# Reading a Minibinder's Interface on a Sialoadhesin-like Target

The target is a sialoadhesin-like protein from Percomorphaceae, and the sequence may be one domain of it: MSGAAITSTTAASGLVVFLLSLSVVQGQNDWGVNYTSTKICGIKGSTVDIHCSYTYPYSMNRHVINVQKTLWFTKGSNNEPVDLRTDSDYTGRVTYQCVNKTCTLKITDLRQRDSAVYKFRFITKHRKGKYTGSPGVTLSVTDLQVQVIRSTVQQDSTRAELKCQSTCSPDHTTYI
The starting design is a 72-residue minibinder: SMTREEAYARNRRGMEAVLREAQGYSLADLEEGLRLTRIVREIVADNDDLDQLLGDLIDALQELIRRKRAQQ

The predicted pose of the binder on its target:
């Protein structure tokens, strides 16, 4: 129970008991989304792939379950998501691919504002056969930075040591 | 363990029972119940079934509040 004040009367106790009982039955073993990585880092201007797989039971109420739609989103709620394919912030930059319940979101020409939590949702023909994966994939977009570390003069030439840095990649040193 | 479908049906039945009892709640109890339900909904927002169920409960409690206020 949170620290919130609860005004308890005999009439209201049924609601409190009901709300407490919900936490006992949160298991959803037959339905799932598995994100390959829950944290991904991208360099501005580049392309990133976000991967997941999903599972669902073969049948529900004696009907074979068939997936009708899959989508990725950052905006909206789990039950009212904004499909990235319709989001004007992503026009022309996103591609979805699913093969054998393994799905990929591809985002091209990464921008700083693409940094967000991306969630996957699949929808079947059954009204109750919808599922959104938690916790999603956190994408962080950063710049590649280049620094001149050292300049040396040897014989008839000058050399410069460069350091390439980003929060996404190991440092790379390039001699010129 | 309990399947997703079984858990949803049990929770839905419990909600329907609570709503029958809530017909007799005072306005103050209905308003406090609504506040608590919203808090719990935020806690379980990542569970799609619970988020939907508690949304339906919120809608029903709001309707009961409207009816109770109209009787005054």
């Amino acid at each position: 129970m949170s620290g919130a004040a609860i005004t308890s009367t005999t009439a209201a106790s049924g609601l409190v008991v009901f709300l407490l009982s919900l936490s006992v039955v949160q298991g959803q073993n037959d339905w799932g989304v598995n994100y390959t990585s829950t944290k991904i880092c991208g360099i501005k201007g580049s392309t990133v792939d976000i991967h997941c797989s999903y599972t669902y039971p073969y049948s529900m109420n004696r009907h074979v379950i068939n997936v009708q739609k899959t989508l990725w989103f950052t905006k909206g709620s789990n039950n009212e998501p904004v499909d990235l394919r319709t989001d004007s912030d992503y026009t022309g930059r996103v591609t979805y691919q699913c093969v054998n319940k393994t799905c990929t979101l591809k985002i091209t020409d990464l921008r700083q504002r693409d940094s967000a939590v991306y969630k996957f949702r699949f929808i079947t023909k059954h009204r109750k056969g919808k599922y959104t994966g938690s916790p999603g994939v956190t994408l962080s977009v950063t710049d590649l930075q280049v620094q001149v570390i050292r300049s040396t003069v040897q014989q008839d030439s000058t050399r410069a040591e460069l350091k390439c840095q980003s929060t996404c990649s190991p440092d790379h040193t390039t001699y010129i | 363990s309990m399947t997703r479908e079984e858990a949803y049906a049990r929770n839905r039945r419990g909600m329907e029972a609570v709503l029958r009892e809530a017909q007799g709640y005072s306005l103050a109890d209905l308003e406090e119940g609504l506040r608590l339900t919203r808090i719990v909904r935020e806690i379980v927002a990542d569970n799609d079934d619970l988020d939907q169920l508690l949304g339906d409960l919120i809608d029903a409690l709001q309707e009961l509040i409207r009816r109770k206020r109209a009787q005054q």

Every structure and outcome described here is computed, not measured, so whether any of these designs really binds is unknown.

The site combines a greasy target helix (Leu15, Phe18, Leu19, Leu22), a polar patch (Asn78, Asn79, Lys119, Arg121, Thr132) and a loop region around Trp31, Met60 and Lys128. In the starting model, binder Met15, Val18 and Leu57 rest against Phe18, while Asn11, Leu50 and Leu54 reach Leu22. Binder Asp46 and Asp48 serve the polar patch, and Arg4, Glu5 and Tyr8 face the loop region. This design is the first parent sequence.

## The polar patch and helix 2

D46T, D51Q and Q52H, made together, leave predicted binding about level with the parent sequence, which stays in place. In the loop before helix 3, Asp46 has a salt bridge with target Lys119; Thr46 only brushes Asp30. On helix 3, Asp51 gives up its hydrogen bond to Asn79, and position 52 trades a slight touch on Asn79 for slight ones on Ser59 and Arg62. The pose shifts and binder Leu53 now meets Phe18, which may offset the lost polar contacts.

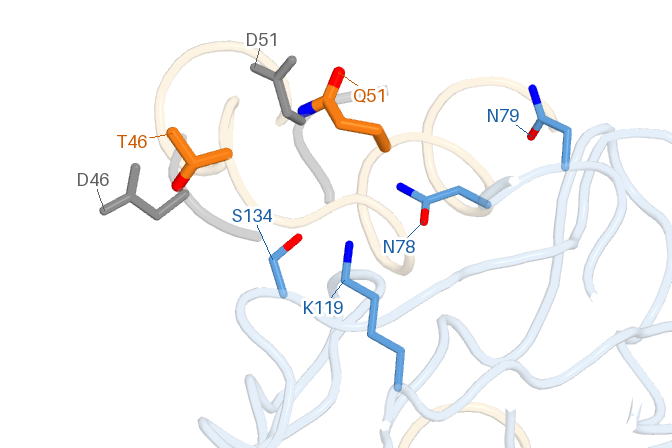
Close-up of D46T and D51Q, with the old side chains gray, the new ones orange and the target's Asn78, Asn79, Lys119 and Ser134 blue. Throughout, dashed lines are the polar contacts of just the one model drawn; the text counts only contacts that most of the models share.

G33V, a single mutation on helix 2, scores below the parent sequence and is not kept. Gly33 sits lightly against target Leu15. The model finds no reliable placement for the valine variant, so its contacts can't be read; the added bulk possibly crowds a tight spot.

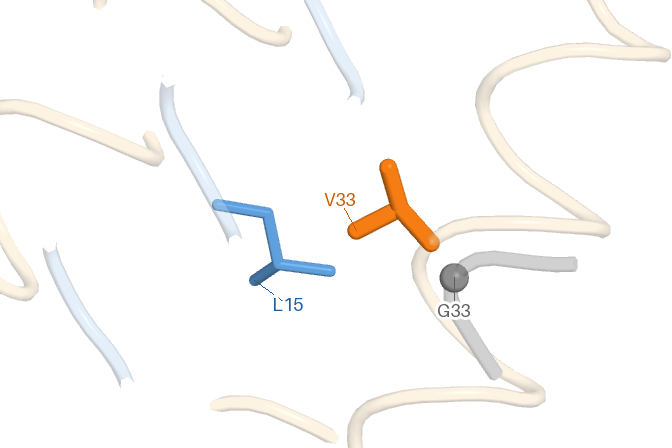
Close-up of G33V beside the target's Leu15.

D29Q on helix 2 and D48E on helix 3 together produce no real change in predicted affinity, so the parent sequence stays. Asp48 starts with side-chain hydrogen bonds to Asn78, Thr132 and the backbone of Thr132, a backbone hydrogen bond to Asn79, and a salt bridge with Arg121. Glu48 keeps only the salt bridge. Residue 29 touches the target helix lightly before and after. The pose moves, and the contacts don't explain why losing so many hydrogen bonds costs so little.

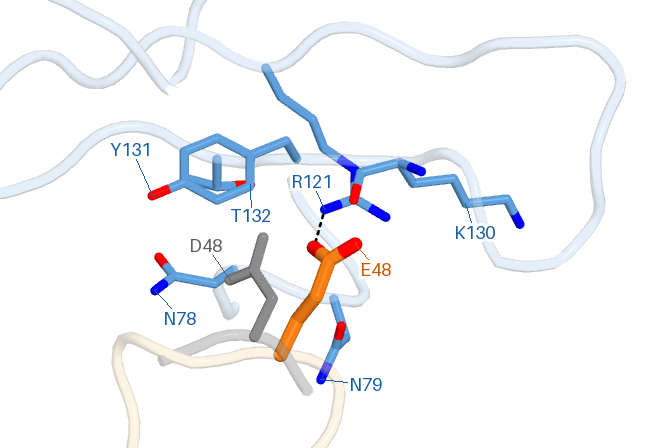
Close-up of D48E, with the target's Asn78, Asn79, Arg121, Lys130, Tyr131 and Thr132.

E5Q on helix 1, combined with D48E, also scores level with the parent sequence, which is retained. Glu5 rests against target Met60, whereas Gln5 holds no lasting contact. In this shifted pose Glu48 loses even Arg121 and merely grazes Ser59. Leu53 gains Phe18, a nonpolar contact that may make up some of the difference.

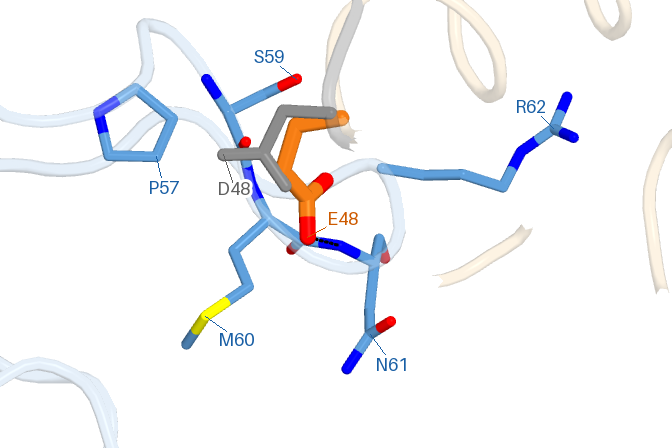
Close-up of D48E, the old binder laid onto the new pose, with the target's Pro57, Ser59, Met60, Asn61 and Arg62.

R35Y, on helix 2, leaves the modelled interface neither improved nor worsened, and the parent sequence carries on. Neither Arg35 nor Tyr35 holds the target steadily. The pose shifts enough for binder Asn11 to rest on Ser23 and hydrogen-bond to its backbone, but this brings no predicted gain. Position 35 appears tolerant because it does little at the interface.

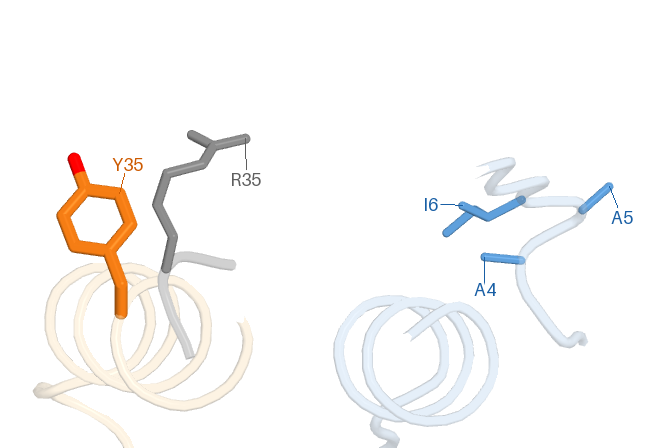
Close-up of R35Y, with the target's Ala4, Ala5 and Ile6.

## The contact with Phe18

R10A, M15F and L57E form the next variant, and its predicted binding is weaker, so it is dropped. Arg10 has no steady contact to lose, but Met15 on helix 1 and Leu57 on helix 3 both rest against target Phe18. No dependable pose emerges, so the new contacts are unknown. A charged glutamate facing a greasy phenylalanine is a plausible cost, though the mutations can't be separated.

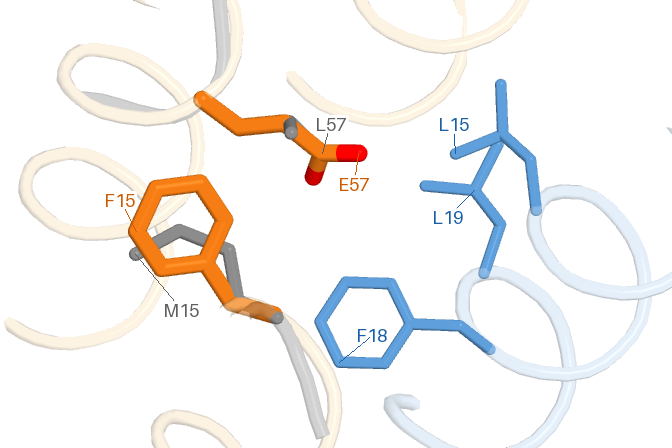
Close-up of M15F and L57E, the variant laid onto the earlier design's pose, with the target's Leu15, Phe18 and Leu19.

M15W, A45Y and L57G change two of the same positions, and the modelled interface deteriorates again; the parent sequence stays. Ala45, in the loop before helix 3, only grazes Asn78. Once more the pose is unreliable. Glycine has no side chain to cover Phe18, which may contribute, but tryptophan and tyrosine arrive at the same time.

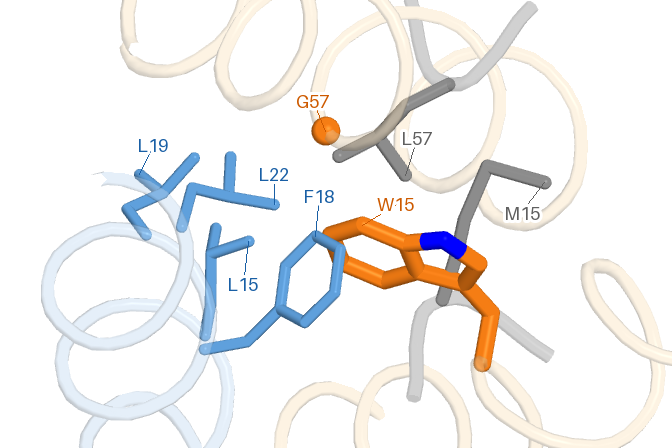
Close-up of M15W and L57G, the variant laid onto the earlier design's pose, with the target's Leu15, Phe18, Leu19 and Leu22.

## The basic edge and Met60

D29Q, D48E and Q52E together give stronger predicted binding, and this variant becomes the parent sequence. Gln52 only touches Asn79, while Glu52 forms salt bridges with target Arg127 and Lys128. Glu48 keeps Arg121 and rests on Asn79, binder Asp49 picks up a salt bridge with Lys128, and Leu53 reaches Phe18. Residue 29 still makes only light contact. D29Q and D48E without Q52E were neutral, so Q52E makes the difference here, probably by setting a negative charge against a basic edge.

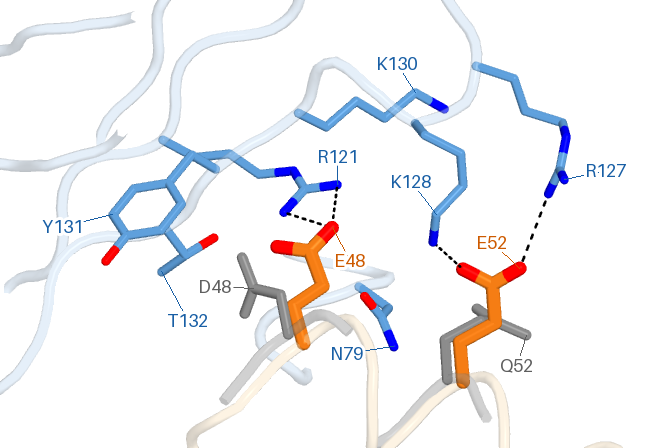
Close-up of D48E and Q52E, with the target's Asn79, Arg121, Arg127, Lys128, Lys130, Tyr131 and Thr132.

E5M, alone on helix 1, scores above the parent sequence and replaces it. Glu5 rests on Met60; Met5 covers both Met60 and Lys128. Leu50 also gains Gln26, although binder Arg4 now lies near the like-charged Lys128. A nonpolar side chain probably suits Met60 better than a charged one.

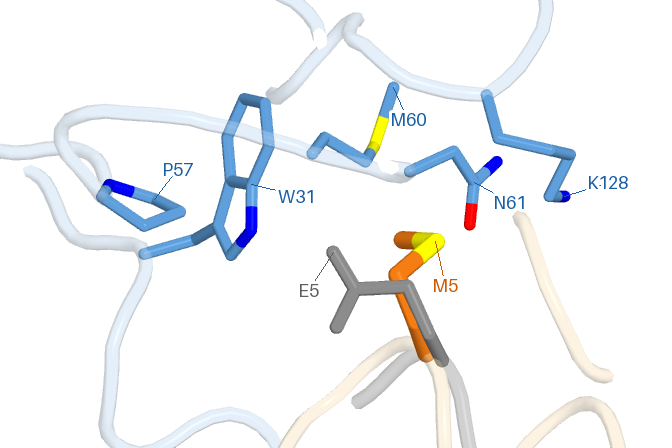
Close-up of E5M, with the target's Trp31, Pro57, Met60, Asn61 and Lys128.

## Around the helical bundle

T3K, G14L and L36Y, taken together, make predicted affinity fall sharply, and the parent sequence is unchanged. All three original residues touch the target lightly: Thr3 in the first loop at Gly27 and Asp30, Gly14 on helix 1 at Phe18, and Leu36 on helix 2 at Val16 and Leu19. The variant has no trustworthy pose. Each new side chain is larger, so crowding is a possible cause, but the blame can't be assigned.

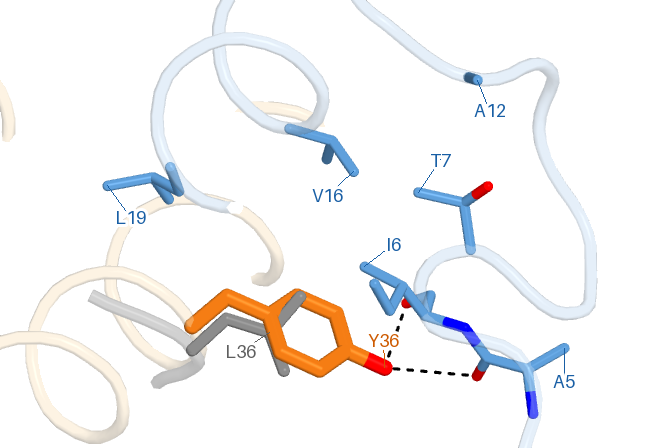
Close-up of L36Y, with the target's Ala5, Ile6, Thr7, Ala12, Val16 and Leu19.

E48D and D51W, both on helix 3, score far below the parent sequence and are not adopted. Glu48 loses Arg121 and Asn79 when it becomes Asp48, which rests on Met60 instead. Asp51 gives up its hydrogen bond to Asn79, and Trp51 finds no steady partner. The backbone hydrogen bonds from Arg4 to Asp30 and from Asp46 to Asn78 also vanish. Replacing a charged residue with a bulky aromatic may not suit this polar patch, but the pair doesn't show which mutation does the harm.

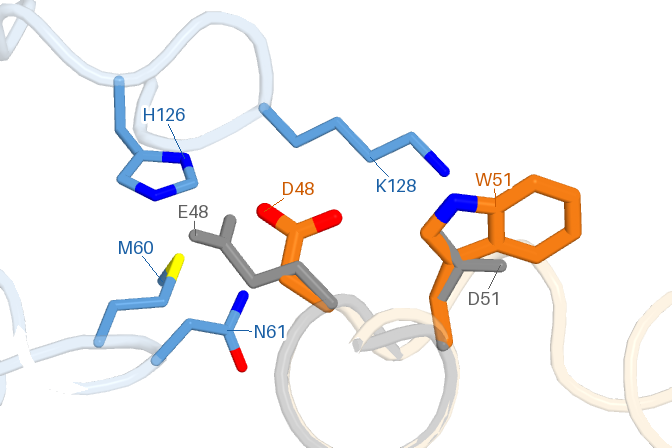
Close-up of E48D and D51W, the old binder laid onto the new pose, with the target's Met60, Asn61, His126 and Lys128.

Y8F, L57Y and L61F, spread over helices 1 and 3, give much weaker predicted binding, so the parent sequence remains. Tyr8 rests against Lys128 and Leu57 against Phe18, while Leu61 has no steady contact. With no credible pose for the variant, the contacts can't explain the drop. Tyrosine's extra size and polarity at position 57 may fit poorly against Phe18.

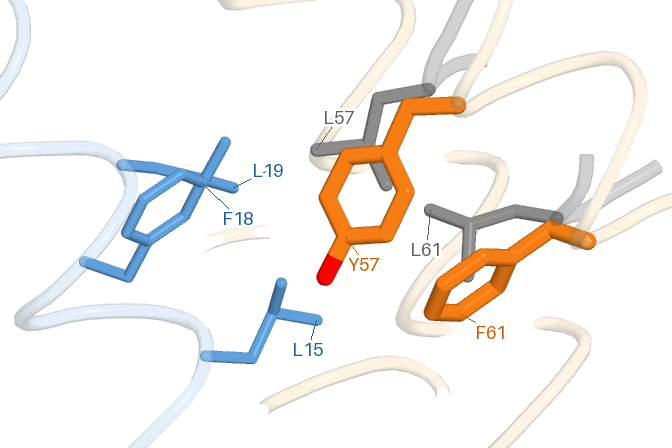
Close-up of L57Y and L61F, with the target's Leu15, Phe18 and Leu19.

E52Q, a single mutation on helix 3, causes a large fall in predicted affinity and is rejected. Glu52 holds salt bridges with Arg127 and Lys128; Gln52 has no lasting contact. The pose shifts, and Arg4 loses its backbone hydrogen bond to Asp30, its packing on Trp31 and its side-chain hydrogen bond to the backbone of Lys128. Glutamine is similar in size but uncharged, so the missing charge is the likely cause.

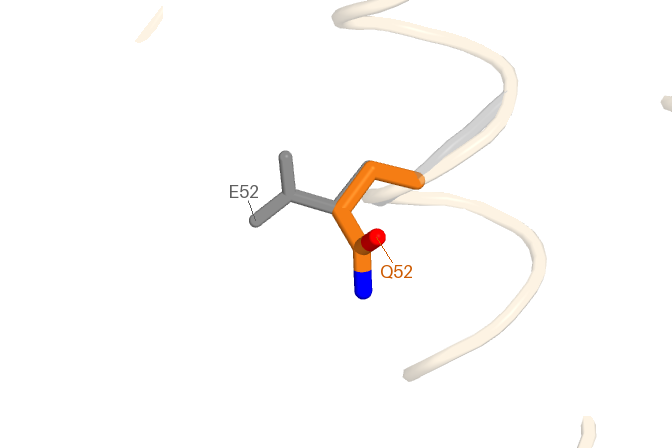
Close-up of E52Q, the old binder laid onto the new pose, with no target residue near enough to be drawn.

T3Q, Y8R and L50I together score far below the parent sequence, which is kept. Thr3 touches Gly27 and Asp30 lightly, Tyr8 rests on Lys128, and Leu50 on helix 3 covers Leu22 and Gln26. The variant's pose can't be trusted. Arginine beside Lys128 would set two positive charges together, one possible cause among three mutations.

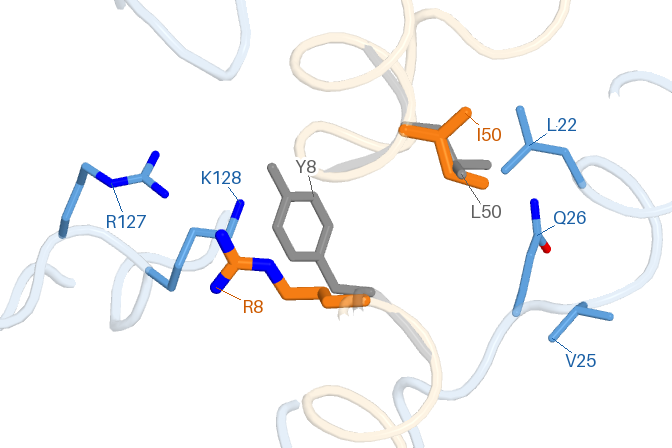
Close-up of Y8R and L50I, the variant laid onto the earlier design's pose, with the target's Leu22, Val25, Gln26, Arg127 and Lys128.

## Helix 2, Met60 and Leu22

E32D and L61M, on helices 2 and 3, leave predicted binding essentially unchanged, and the parent sequence stays. Neither original residue holds the target steadily. Asp32 grazes Thr9 and Met61 grazes Leu15, while Leu50 loses Gln26. Such small contact changes fit a flat result.

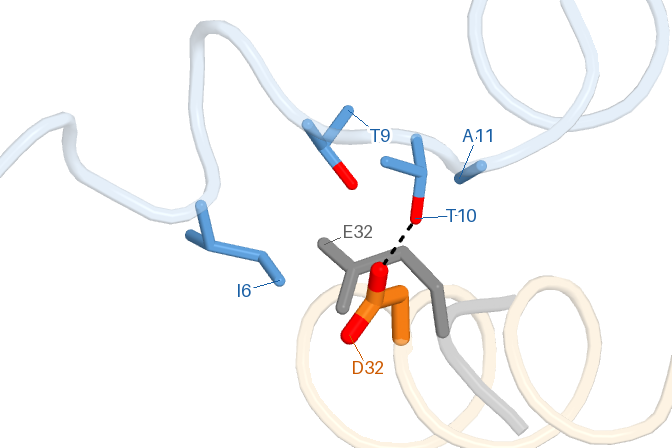
Close-up of E32D, with the target's Ile6, Thr9, Thr10 and Ala11.

M5L, Q29K and L36V together weaken predicted binding, and the parent sequence is retained. Leu5 keeps Met60 but loses Lys128, perhaps because leucine is shorter than methionine. Residue 29 moves from light touches on Ser8 and Ala11 to one on Ser13, and Val36 rests on Leu19. Tyr25 gains a hydrogen bond to the backbone of Leu15, but Arg4's backbone loses Asp30 and Leu50 loses Gln26. The separate effects remain unknown.

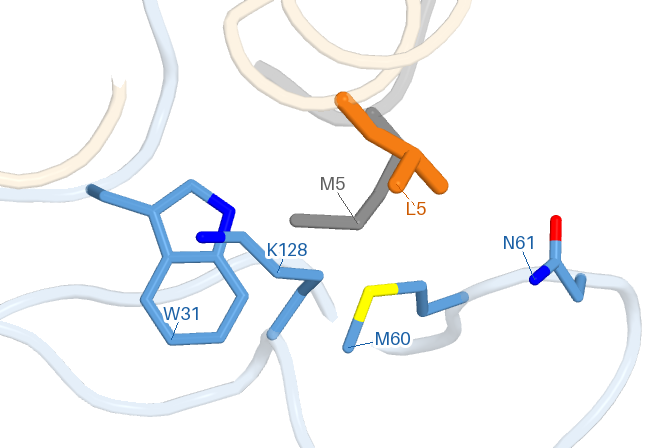
Close-up of M5L, with the target's Trp31, Met60, Asn61 and Lys128.

E48D, now alone, makes the modelled interface deteriorate badly, and Glu48 stays in the parent sequence. On paper Asp48 looks richer: it keeps the Arg121 salt bridge and adds side-chain hydrogen bonds to Asn78, Thr132 and the backbone of Thr132. It loses the packing on Asn79, and Arg4's backbone loses Asp30. These contacts don't account for so large a drop, a reminder that a longer contact list needn't mean a better design.

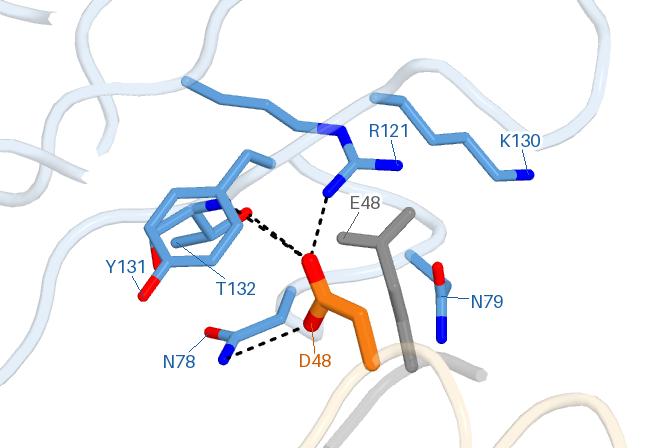
Close-up of E48D, with the target's Asn78, Asn79, Arg121, Lys130, Tyr131 and Thr132.

L50K and L53I, one helix turn apart on helix 3, raise predicted affinity and are carried forward together. Lys50 still rests on Leu22 and adds side-chain hydrogen bonds to the backbone of Leu22 and Val24. Ile53 touches Phe18 only lightly, where Leu53 rested on both Phe18 and Leu22. Ser1 gains Gly27 and Thr37 gains Leu19. Lysine's long chain with a polar end may serve both greasy and polar surroundings, but the two mutations aren't tested apart.

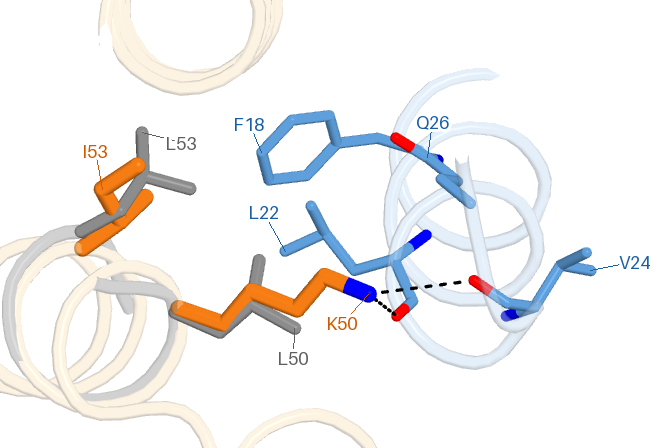
Close-up of L50K and L53I, with the target's Phe18, Leu22, Val24 and Gln26.

## The best design

The last variant is the overall best, carrying E5M, D29Q, D48E, L50K, Q52E and L53I: SMTRMEAYARNRRGMEAVLREAQGYSLAQLEEGLRLTRIVREIVADNEDKDEILGDLIDALQELIRRKRAQQ

Its predicted binding is far stronger than the starting design's, and its modelled interface is confident.

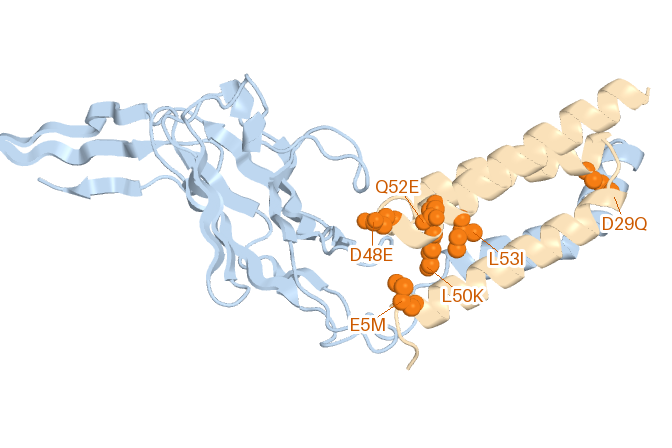
The whole final complex, with the target pale blue, the binder pale orange and the side chains that differ from the start shown as orange spheres.

## What this target wants from a binder

The predictions favor negative charge along the basic edge. Glu52, facing Arg127 and Lys128, has the clearest support: adding it to a neutral pair brings a gain, and removing its charge later brings a large loss. Glu48 is also favored in the improved design, but D48E was neutral in earlier combinations, so its value seems to depend on its surroundings. Asp46 pairs with Lys119, yet losing that contact in a combined variant cost nothing.

Near Met60, position 5 favors methionine. Glutamine was neutral in company, and leucine appeared in a weaker combination.

Against the greasy helix, the predictions favor keeping Met15 and Leu57 on Phe18. Variants with aromatics at 15, or with glutamate, glycine or tyrosine at 57, all scored lower, though always in combinations. At position 50, lysine can cover Leu22 and hydrogen-bond to nearby backbone, but its gain is shared with L53I.

Gly33 is best left small, since valine alone weakened the prediction. Tyr8 is a sensible residue to keep against Lys128, with the caution that its replacements were never tested alone. Position 35 looks freer to change. Above all, the predictions advise against trading away the charge at 52 or counting hydrogen bonds as a stand-in for binding.